Q: The target is a Crp/Fnr family transcriptional regulator from Hyphomicrobiales.

Target sequence: MNTITGVASRTPVPCETSCASCDVRALSLCAALRQDDLSAMEQVSTVRNLAPDEILIHEGDPARRAYTLTRGMLRLSTILADGRRQITGFLMPGDFLGLADEETVSATVEAVTHSTLCAFARTDMDRLLQDHPALQARLMQFTRAALREARDGQIMLGRLAPVEKLSSFLLVMSTRMAARGLPANPVPIPMSRMDIADFLGLTVETVSRSFTKLRNQHLIRLPDAHHVDIVDRRALAAVAGIDQAQEARHSSR

Starting minibinder sequence: MSKKEKIKKKEKEIYKIYKNLKKLAEKYVKYIVPKGSKNREENLKELFKELEEFKKEELKEVKK

Backbone model:
């Protein structure tokens, strides 16, 4: 039988082993560091755990920390001048936050699900970036991705119809889960309908009607409140893309 | 709204998106790359080139 006798007095550090052996490291800042340099990151990091709906940071707080999400999901939000909540993004394992702010945090960050993060003081992170050019390069990759997401989000909010917005959201979520080695179908949607509505700039009622339309067209199934089974991915992608392309191009004719 | 007015409105939206993305790019690079390093200028130049190409492509599509 297998006799596993860890010589280790303690635990083989699951966090390090997990990052080295799973896609979280490949998706995160740690991917930029050689094995010998990972200890520099670990020595300045602390682990933070959040319960669902727990607030990590409030908009307006001093911007003193940066974070990498290692497990769970977070939502980023801001309160508009008229009091409405806008969700500006959902973070998944491997995502990084906290470096784009100068003095104060620009968005409230809350857990959607039970979440685990690595936390860094900004001063320690600034020093690591200075000492490790590969880390800078990795964060520039994140920056390019973030700019593309911001571009796509602005186009989505201004131009897509509700069914197209929801279709795009589901496909993006599925793709992001797959990239992280997580179950991509049924796609997990752990956030509430209200969160989806505040992200897409729709009412909860419109989100519900859009789900019903996609289900009635046999493009999706709803096995439970937090999963969507994508039945026909090509057809769903066509809804998200054809209506957008047709509206943009035909309206200019 | 006239066709000319619709095109002009879409052009204004594209310029607004472009300006917002430039500000965001500067913000990210400012925090990631140390002041005065040539890497900061090079990264900004590359990002601005990508954003300019986006703007040009979108403006072409609107004028069709």
């Amino acid at each position: 039988m297998n006799t596993i006798t860890g010589v280790a007095s303690r635990t083989p550090v699951p966090c390090e082993t997990s990052c080295a052996s799973c896609d979280v490291r490949a998706l995160s800042l740690c991917a930029a560091l050689r094995q010998d340099d990972l200890s520099a990151m670990e020595q300045v990091s602390t682990v933070r755990n959040l319960a669902p709906d727990e607030i990590l940071i409030h908009e307006g707080d001093p911007a003193r920390r940066a974070y990498t999400l290692t497990r769970g999901m977070l939502r980023l939000s801001t309160i508009l001048a008229d009091g409405r909540r806008q969700i500006t993004g959902f973070l998944m394992p491997g995502d990084f936050l906290g470096l784009a702010d100068e003095e104060t945090v620009s968005a409230t960050v809350e857990a959607v699900t039970h979440s685990t993060l690595c936390a860094f003081a900004r001063t320690d992170m600034d020093r690591l970036l200075q000492d490790h050019p590969a880390l800078q390069a990795r964060l520039m990759q994140f920056t390019r991705a973030a700019l593309r997401e911001a571009r796509d989000g602005q186009i989505m909010l201004g131009r897509l119809a509700p069914v197209e917005k929801l279709s795009s959201f589901l496909l993006v979520m599925s793709t992001r889960m797959a990239a992280r080695g997580l179950p991509a179908n049924p796609v997990p949607i752990p956030m509430s309908r209200m969160d989806i509505a505040d992200f897409l700039g729709l009412t909860v009622e419109t989100v519900s009607r859009s789900f019903t339309k996609l289900r009635n067209q046999h493009l999706i199934r709803l096995p439970d409140a937090h999963h969507v089974d994508i039945v026909d991915r090509r057809a769903l992608a066509a809804v998200a893309g054809i209506d957008q392309a047709q509206e943009a191009r035909h309206s200019s004719r | 709204m006239s066709k000319k007015e619709k095109i002009k409105k879409k052009e204004k939206e594209i310029y607004k998106i472009y300006k917002n993305l430039k500000k965001l790019a500067e913000k990210y690079v400012k925090y990631i790359v140390p002041k005065g390093s040539k890497n900061r200028e090079e990264n900004l130049k590359e990002l601005f080139k990508e954003l300019e190409e986006f703007k040009k492509e979108e403006l072409k599509e609107v004028k069709k």

Every structure and outcome here is predicted, and none rests on measurement.

The first trial makes p.Tyr28Met and p.Glu58Asp in the binder. Tyr28, in helix 1, rests against the target's Ala100, Thr143 and Ala146, while Glu58, in helix 2, forms a salt bridge with target Arg159. Will the pair let the binder engage the target more strongly?

A: Yes, far more strongly, by prediction. Met28 keeps the old contacts and adds target Leu99, and Asp58 pairs with target Arg151 instead. Flexible methionine may fit this shallow patch better than a rigid ring, though either mutation could drive the gain. Both enter the baseline, the best design so far, on which each trial builds.

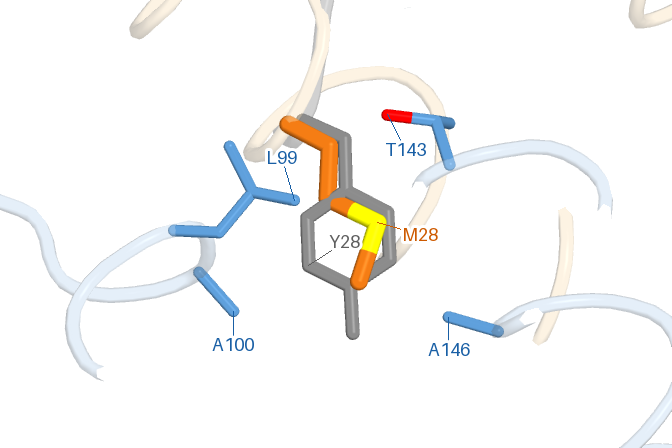
The p.Tyr28Met site with target Leu99, Ala100, Thr143 and Ala146, showing the old side chain in gray, the new in orange and target residues in blue. These views use one predicted model apiece and draw its polar contacts as dashes; only those that persist from model to model count as bonds in the text.

Q: Next come p.Met28Tyr and p.Ile32Phe. The binder's Met28 sits as described, and Ile32, also in helix 1, touches target Leu99, Gln136, Leu139 and Met140. Before I order this, does it hurt predicted binding?

A: Yes, predicted binding suffers badly, so the baseline stands. Tyr28 adds target Leu147, while Phe32 gains Thr143 but leaves Gln136 and Met140. Neighboring rings may crowd this surface, but their effects cannot be separated here.

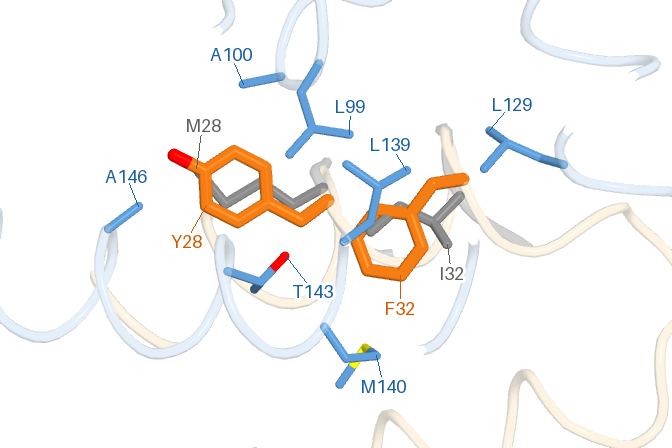
The p.Ile32Phe and p.Met28Tyr sites with target Leu99, Ala100, Leu139, Met140 and Thr143.

Q: The binder's Tyr31, in helix 1, lies among target Phe96, Leu99, Arg122, Met125 and Leu129. Relative to the baseline, would p.Tyr31Phe be expected to raise or lower binding?

A: Raise it, most likely. Phe31 keeps those neighbors and also reaches target Ala66, Gly98 and Leu139. Without a hydroxyl that is costly to bury, the ring probably settles deeper into this largely nonpolar pocket. Phe31 joins the baseline.

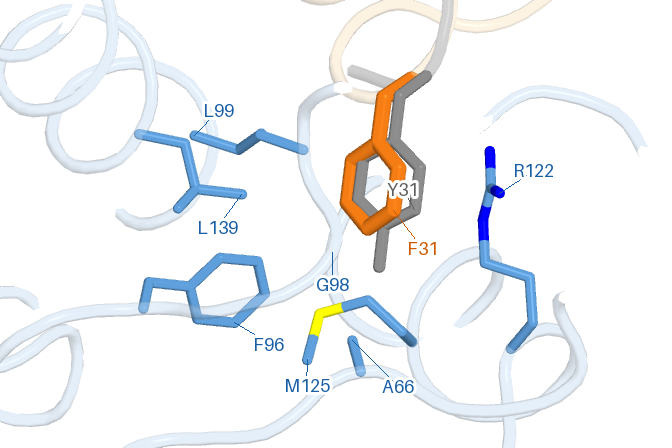
The p.Tyr31Phe site with target Ala66, Phe96, Gly98, Leu99, Arg122, Met125 and Leu139.

Q: The binder's Ile17, in helix 1, meets target Arg151, Gln154 and Ile155. Is p.Ile17Val predicted to bind better, worse or the same?

A: About the same, in the model. Val17 loses Arg151 but retains Gln154 and Ile155, so a smaller branched side chain apparently suffices. The baseline keeps Ile17.

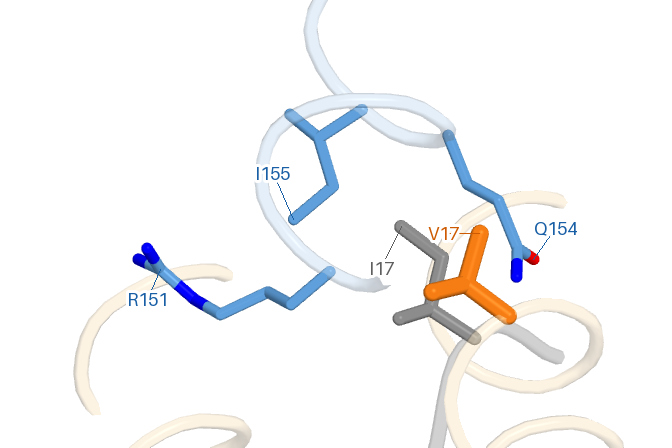
The p.Ile17Val site with target Arg151, Gln154 and Ile155.

Q: In binder helix 2, Glu57 grazes target Arg249 and Glu61 has no lasting target contact. Up, down or flat: how do p.Glu57Leu and p.Glu61Gly affect predicted binding?

A: Sharply down. The prediction finds no reliable placement for the binder, and the pair is dropped. The old contacts don't explain this, although glycine may loosen the helix, and losing negative charge near target arginines could matter.

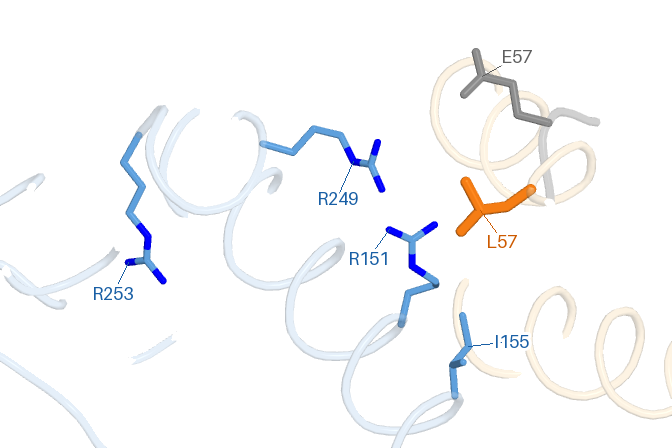
The p.Glu57Leu site with target Arg151, Ile155, Arg249 and Arg253.

Q: In binder helix 1, Ala25 touches target Leu147, and Met28 covers Leu99, Ala100, Thr143 and Ala146. Does modelled binding survive p.Ala25Val with p.Met28Tyr intact?

A: No, modelled binding weakens greatly, with no trustworthy docked arrangement. Valine is bulkier than alanine and less suited to helices, so it may disturb a close fit, but the returning tyrosine could share the blame. Neither is kept.

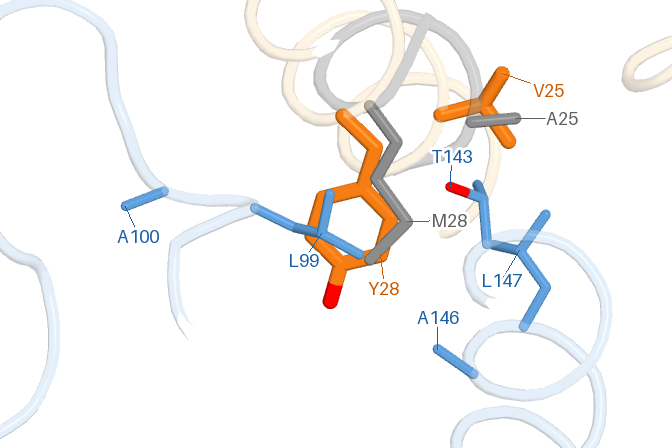
The p.Met28Tyr and p.Ala25Val sites with target Leu99, Ala100, Thr143, Ala146 and Leu147.

Q: The binder's Leu24, in helix 1, leans on target Leu147, and its Asp58 forms salt bridges with target Arg151 and Arg249. Will p.Leu24Phe and p.Asp58Gln make it engage more strongly?

A: No, far less strongly, by prediction. The binder shifts position, Phe24 adds target Ala100, and neutral Gln58 gives up the salt bridges to lie against Ile155. Added bulk, lost charge or both may be responsible. The baseline holds.

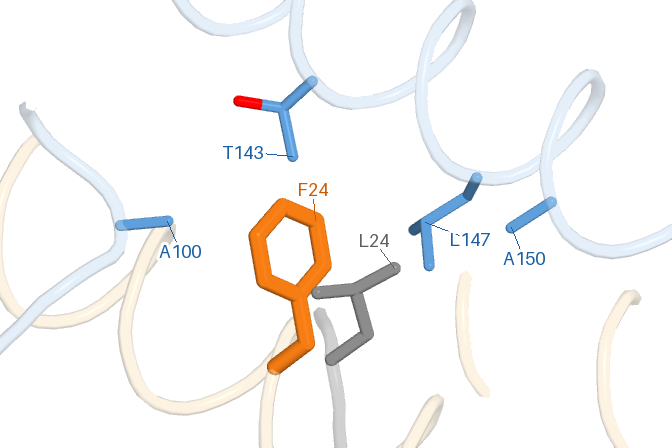
The p.Leu24Phe site with target Ala100, Thr143, Leu147 and Ala150.

Q: Now take p.Ile32Phe with p.Phe54Gln. The binder's Ile32 contacts target Leu99, Gln136, Leu139 and Met140, while Phe54, in helix 2, only brushes Arg249. Before I order them, do they hurt predicted binding?

A: No, the prediction is essentially neutral. Phe32 keeps isoleucine's partners and adds target Leu129, and Gln54 skims Arg151. A ring can apparently fit at 32, which casts suspicion on Tyr28 in the second trial, though the backgrounds differ. The baseline is unchanged.

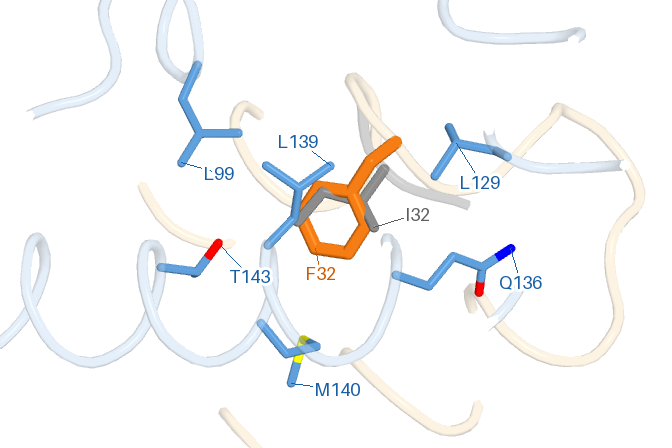
The p.Ile32Phe site with target Leu99, Leu129, Gln136, Leu139 and Met140.

Q: The binder's Ile32 occupies that same patch, and Leu47, in helix 2, touches target Met140 and Arg144. Would p.Ile32Ser with p.Leu47Phe be expected to raise or lower binding?

A: Lower it greatly, most likely, and the model cannot place the binder with confidence. Small, polar serine could leave the nonpolar patch uncovered, while phenylalanine could overfill its site. Both are discarded.

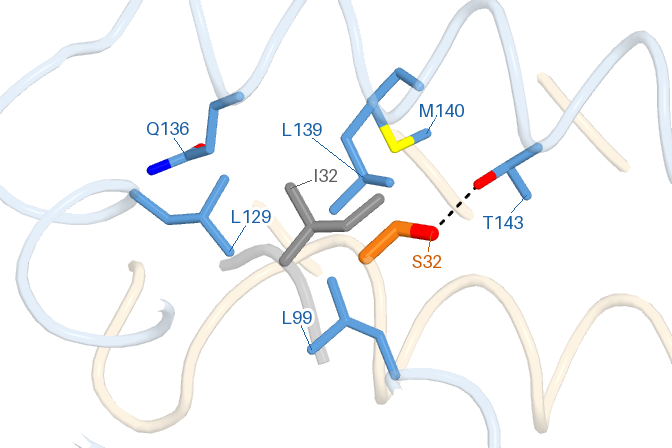
The p.Ile32Ser site with target Leu99, Gln136, Leu139 and Met140.

Q: The binder's Lys27, in helix 1, lies along target Glu102 and forms a salt bridge with it. Is p.Lys27Leu predicted to be better, worse or the same?

A: Much worse, by prediction, so lysine stays. Leu27 still touches Glu102 but cannot balance its charge, and binder Phe31 loses target Ala66 and Leu139. The charge pair may help seat this stretch of helix.

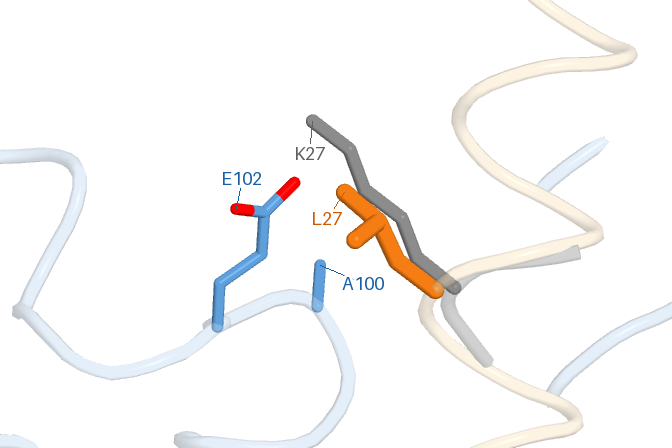
The p.Lys27Leu site with target Ala100 and Glu102.

Q: In binder helix 2, Glu50 forms a salt bridge with target Arg144, and Leu51 has only a glancing contact with Leu147. Up, down or flat: what do p.Glu50Pro and p.Leu51Phe do to computed binding?

A: Steeply down, with no dependable computed complex, so neither is kept. Proline removes the charge and tends to break helices, making it the natural suspect, though Phe51 may contribute.

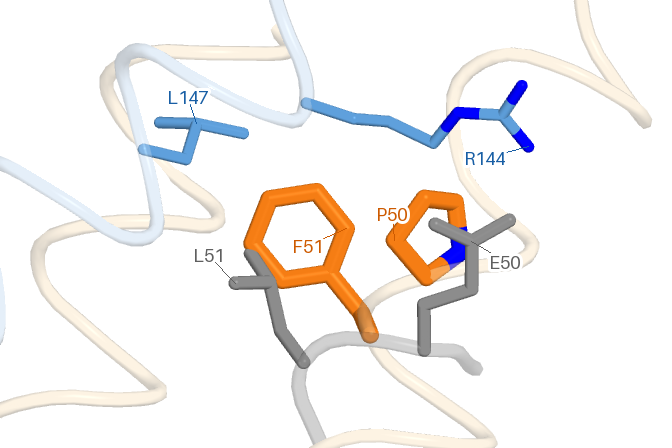
The p.Glu50Pro and p.Leu51Phe sites with target Arg144 and Leu147.

Q: The binder's Ile17 meets target Arg151, Gln154 and Ile155, and its Lys27 pairs with target Glu102. Does predicted binding survive p.Ile17Met and p.Lys27His intact?

A: No, it is predicted to weaken greatly. Met17 loses Ile155, and His27 offers Glu102 a hydrogen bond in place of the salt bridge. Histidine is mostly uncharged, so this fits a need for positive charge at 27, but methionine's role is unresolved. The baseline remains.

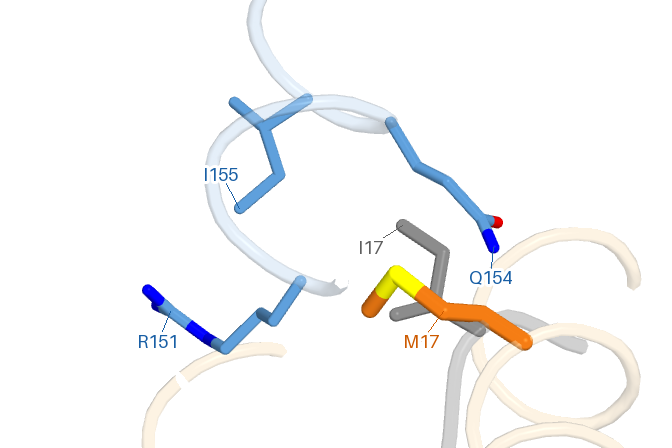
The p.Ile17Met site with target Arg151, Gln154 and Ile155.

Q: The binder's Phe31 fills the pocket around target Phe96 and Leu99, and its Glu50 pairs with target Arg144. Will p.Phe31Trp and p.Glu50Lys let it engage more strongly?

A: No, the model has it engaging far less strongly. Trp31 hydrogen-bonds to target Asp126 but loses Ala66, Gly98, Leu129 and Leu139, suggesting it is too large to sit deeply. Lys50 finds no stable partner, and binder Glu46 also loses its salt bridge to Arg144, plausibly because positive charge disrupts that pairing. Both are set aside.

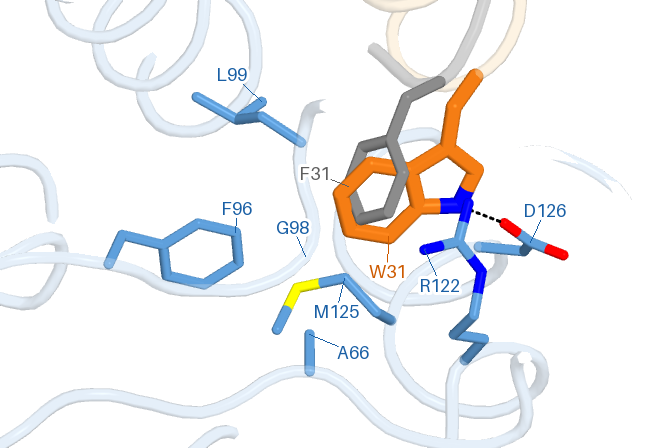
The p.Phe31Trp site with target Ala66, Phe96, Gly98, Leu99, Arg122, Met125 and Asp126.

Q: In binder helix 1, Ile17 touches target Arg151, Gln154 and Ile155, and Leu21 touches Leu147, Ala150 and Arg151. Before I order p.Ile17Val with p.Leu21Ala, do they hurt predicted binding?

A: Yes, predicted binding suffers heavily. Val17 loses Ile155, and Ala21 scarcely reaches Leu147. Since valine alone is neutral, the likely cause is the gap left by removing leucine. The baseline keeps both original residues.

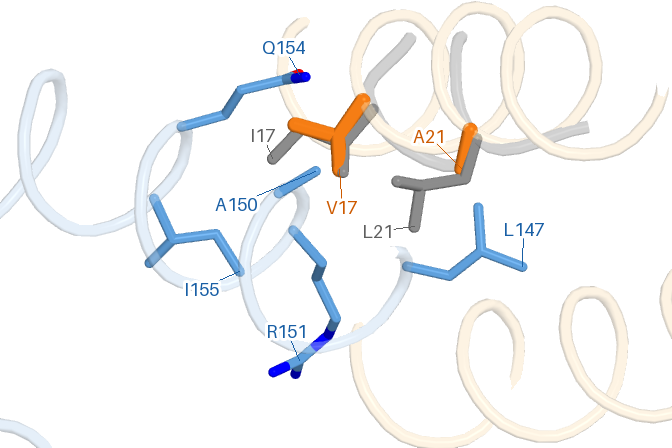
The p.Ile17Val and p.Leu21Ala sites with target Leu147, Ala150, Arg151, Gln154 and Ile155.

Q: The binder's Phe31 sits in its nonpolar pocket, and its Glu57 lightly touches target Arg249. Would p.Phe31Thr with p.Glu57Leu be expected to raise or lower binding?

A: Lower it a great deal, most likely. Thr31 hydrogen-bonds to the backbone of target Leu99 and touches Asp101 and Glu102, while Leu57 makes no consistent contact. The emptied pocket is a plausible cause, but Leu57 appears in another poor variant too. Neither carries forward.

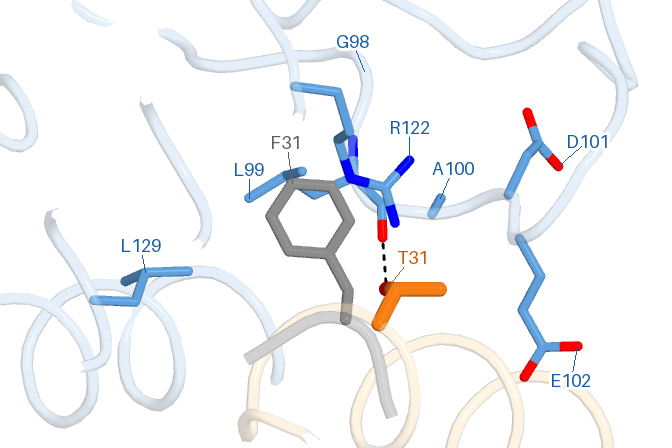
The p.Phe31Thr site with target Gly98, Leu99, Asp101, Glu102, Arg122 and Leu129.

Q: The binder's Pro34, in the loop between its helices, rests on target Gln130, and its Asp58 bridges to target Arg151 and Arg249. Are p.Pro34Thr and p.Asp58Glu together predicted to be better, worse or the same?

A: Far worse, in the prediction. Thr34 loses steady contact, and Glu58 abandons those salt bridges and merely grazes target Arg159. The longer acid may misplace its charge, or the loop may need proline's rigidity. The baseline stands.

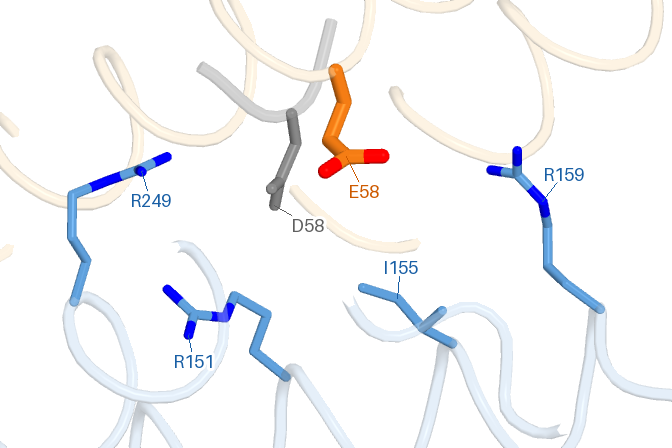
The p.Asp58Glu site with target Arg151, Ile155, Arg159 and Arg249.

Q: In binder helix 2, Asn43 touches target Met140, and Phe54 brushes Arg249. Up, down or flat: how do p.Asn43Tyr and p.Phe54Gln affect predicted binding?

A: Up, by prediction, and both enter the baseline. Tyr43 spans target Gln136 and Met140, Gln54 skims Arg151, and binder Leu47 gains target Thr143. Broader coverage by the ring is a plausible reason, since Gln54 also appears in a neutral pair, but neither mutation is tested alone.

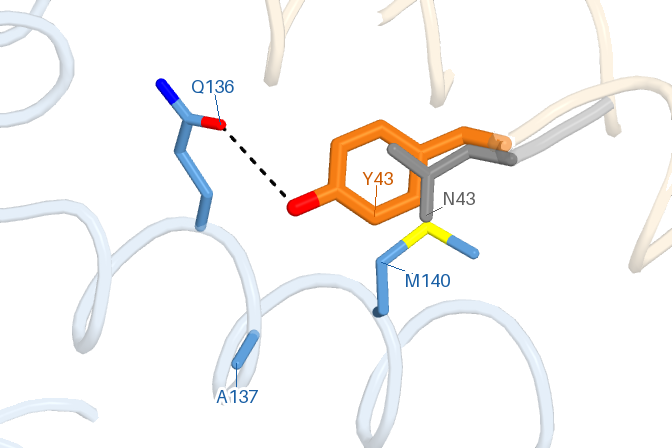
The p.Asn43Tyr site with target Gln136, Ala137 and Met140.

Q: Which design is best overall?

A: That last one, carrying p.Tyr28Met, p.Tyr31Phe, p.Asn43Tyr, p.Phe54Gln and p.Glu58Asp. It is predicted to bind far better than the start, and its interface is modelled with confidence.

Final sequence: MSKKEKIKKKEKEIYKIYKNLKKLAEKMVKFIVPKGSKNREEYLKELFKELEEQKKEDLKEVKK

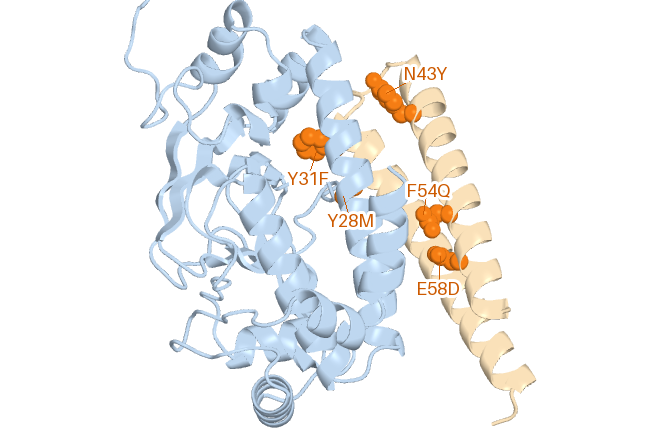
The final complex, with the target pale blue, the binder pale orange and side chains that differ from the start as orange spheres.

Q: What does this target want from a binder?

A: The predictions favor a snug nonpolar face on binder helix 1: Phe31 in the pocket around target Phe96 and Leu99, Leu21 against target Leu147 and Ala150, isoleucine or valine at 17, and isoleucine or phenylalanine at 32. Paired mutations also point, less firmly, to flexible Met28, small Ala25, Leu24 and Pro34, with Tyr43 and Leu47 covering target Met140.

Around that face, they favor complementary charges: binder Lys27 beside target Glu102, Glu46 and Glu50 facing target Arg144, and the short acid Asp58 facing target Arg151.

They disfavor uncharged residues at 27, a hydroxyl on the ring at 31 and alanine at 21. On evidence from pairs, they also warn against tryptophan or threonine at 31, serine at 32, removing the acids of helix 2, and putting proline or glycine in that helix.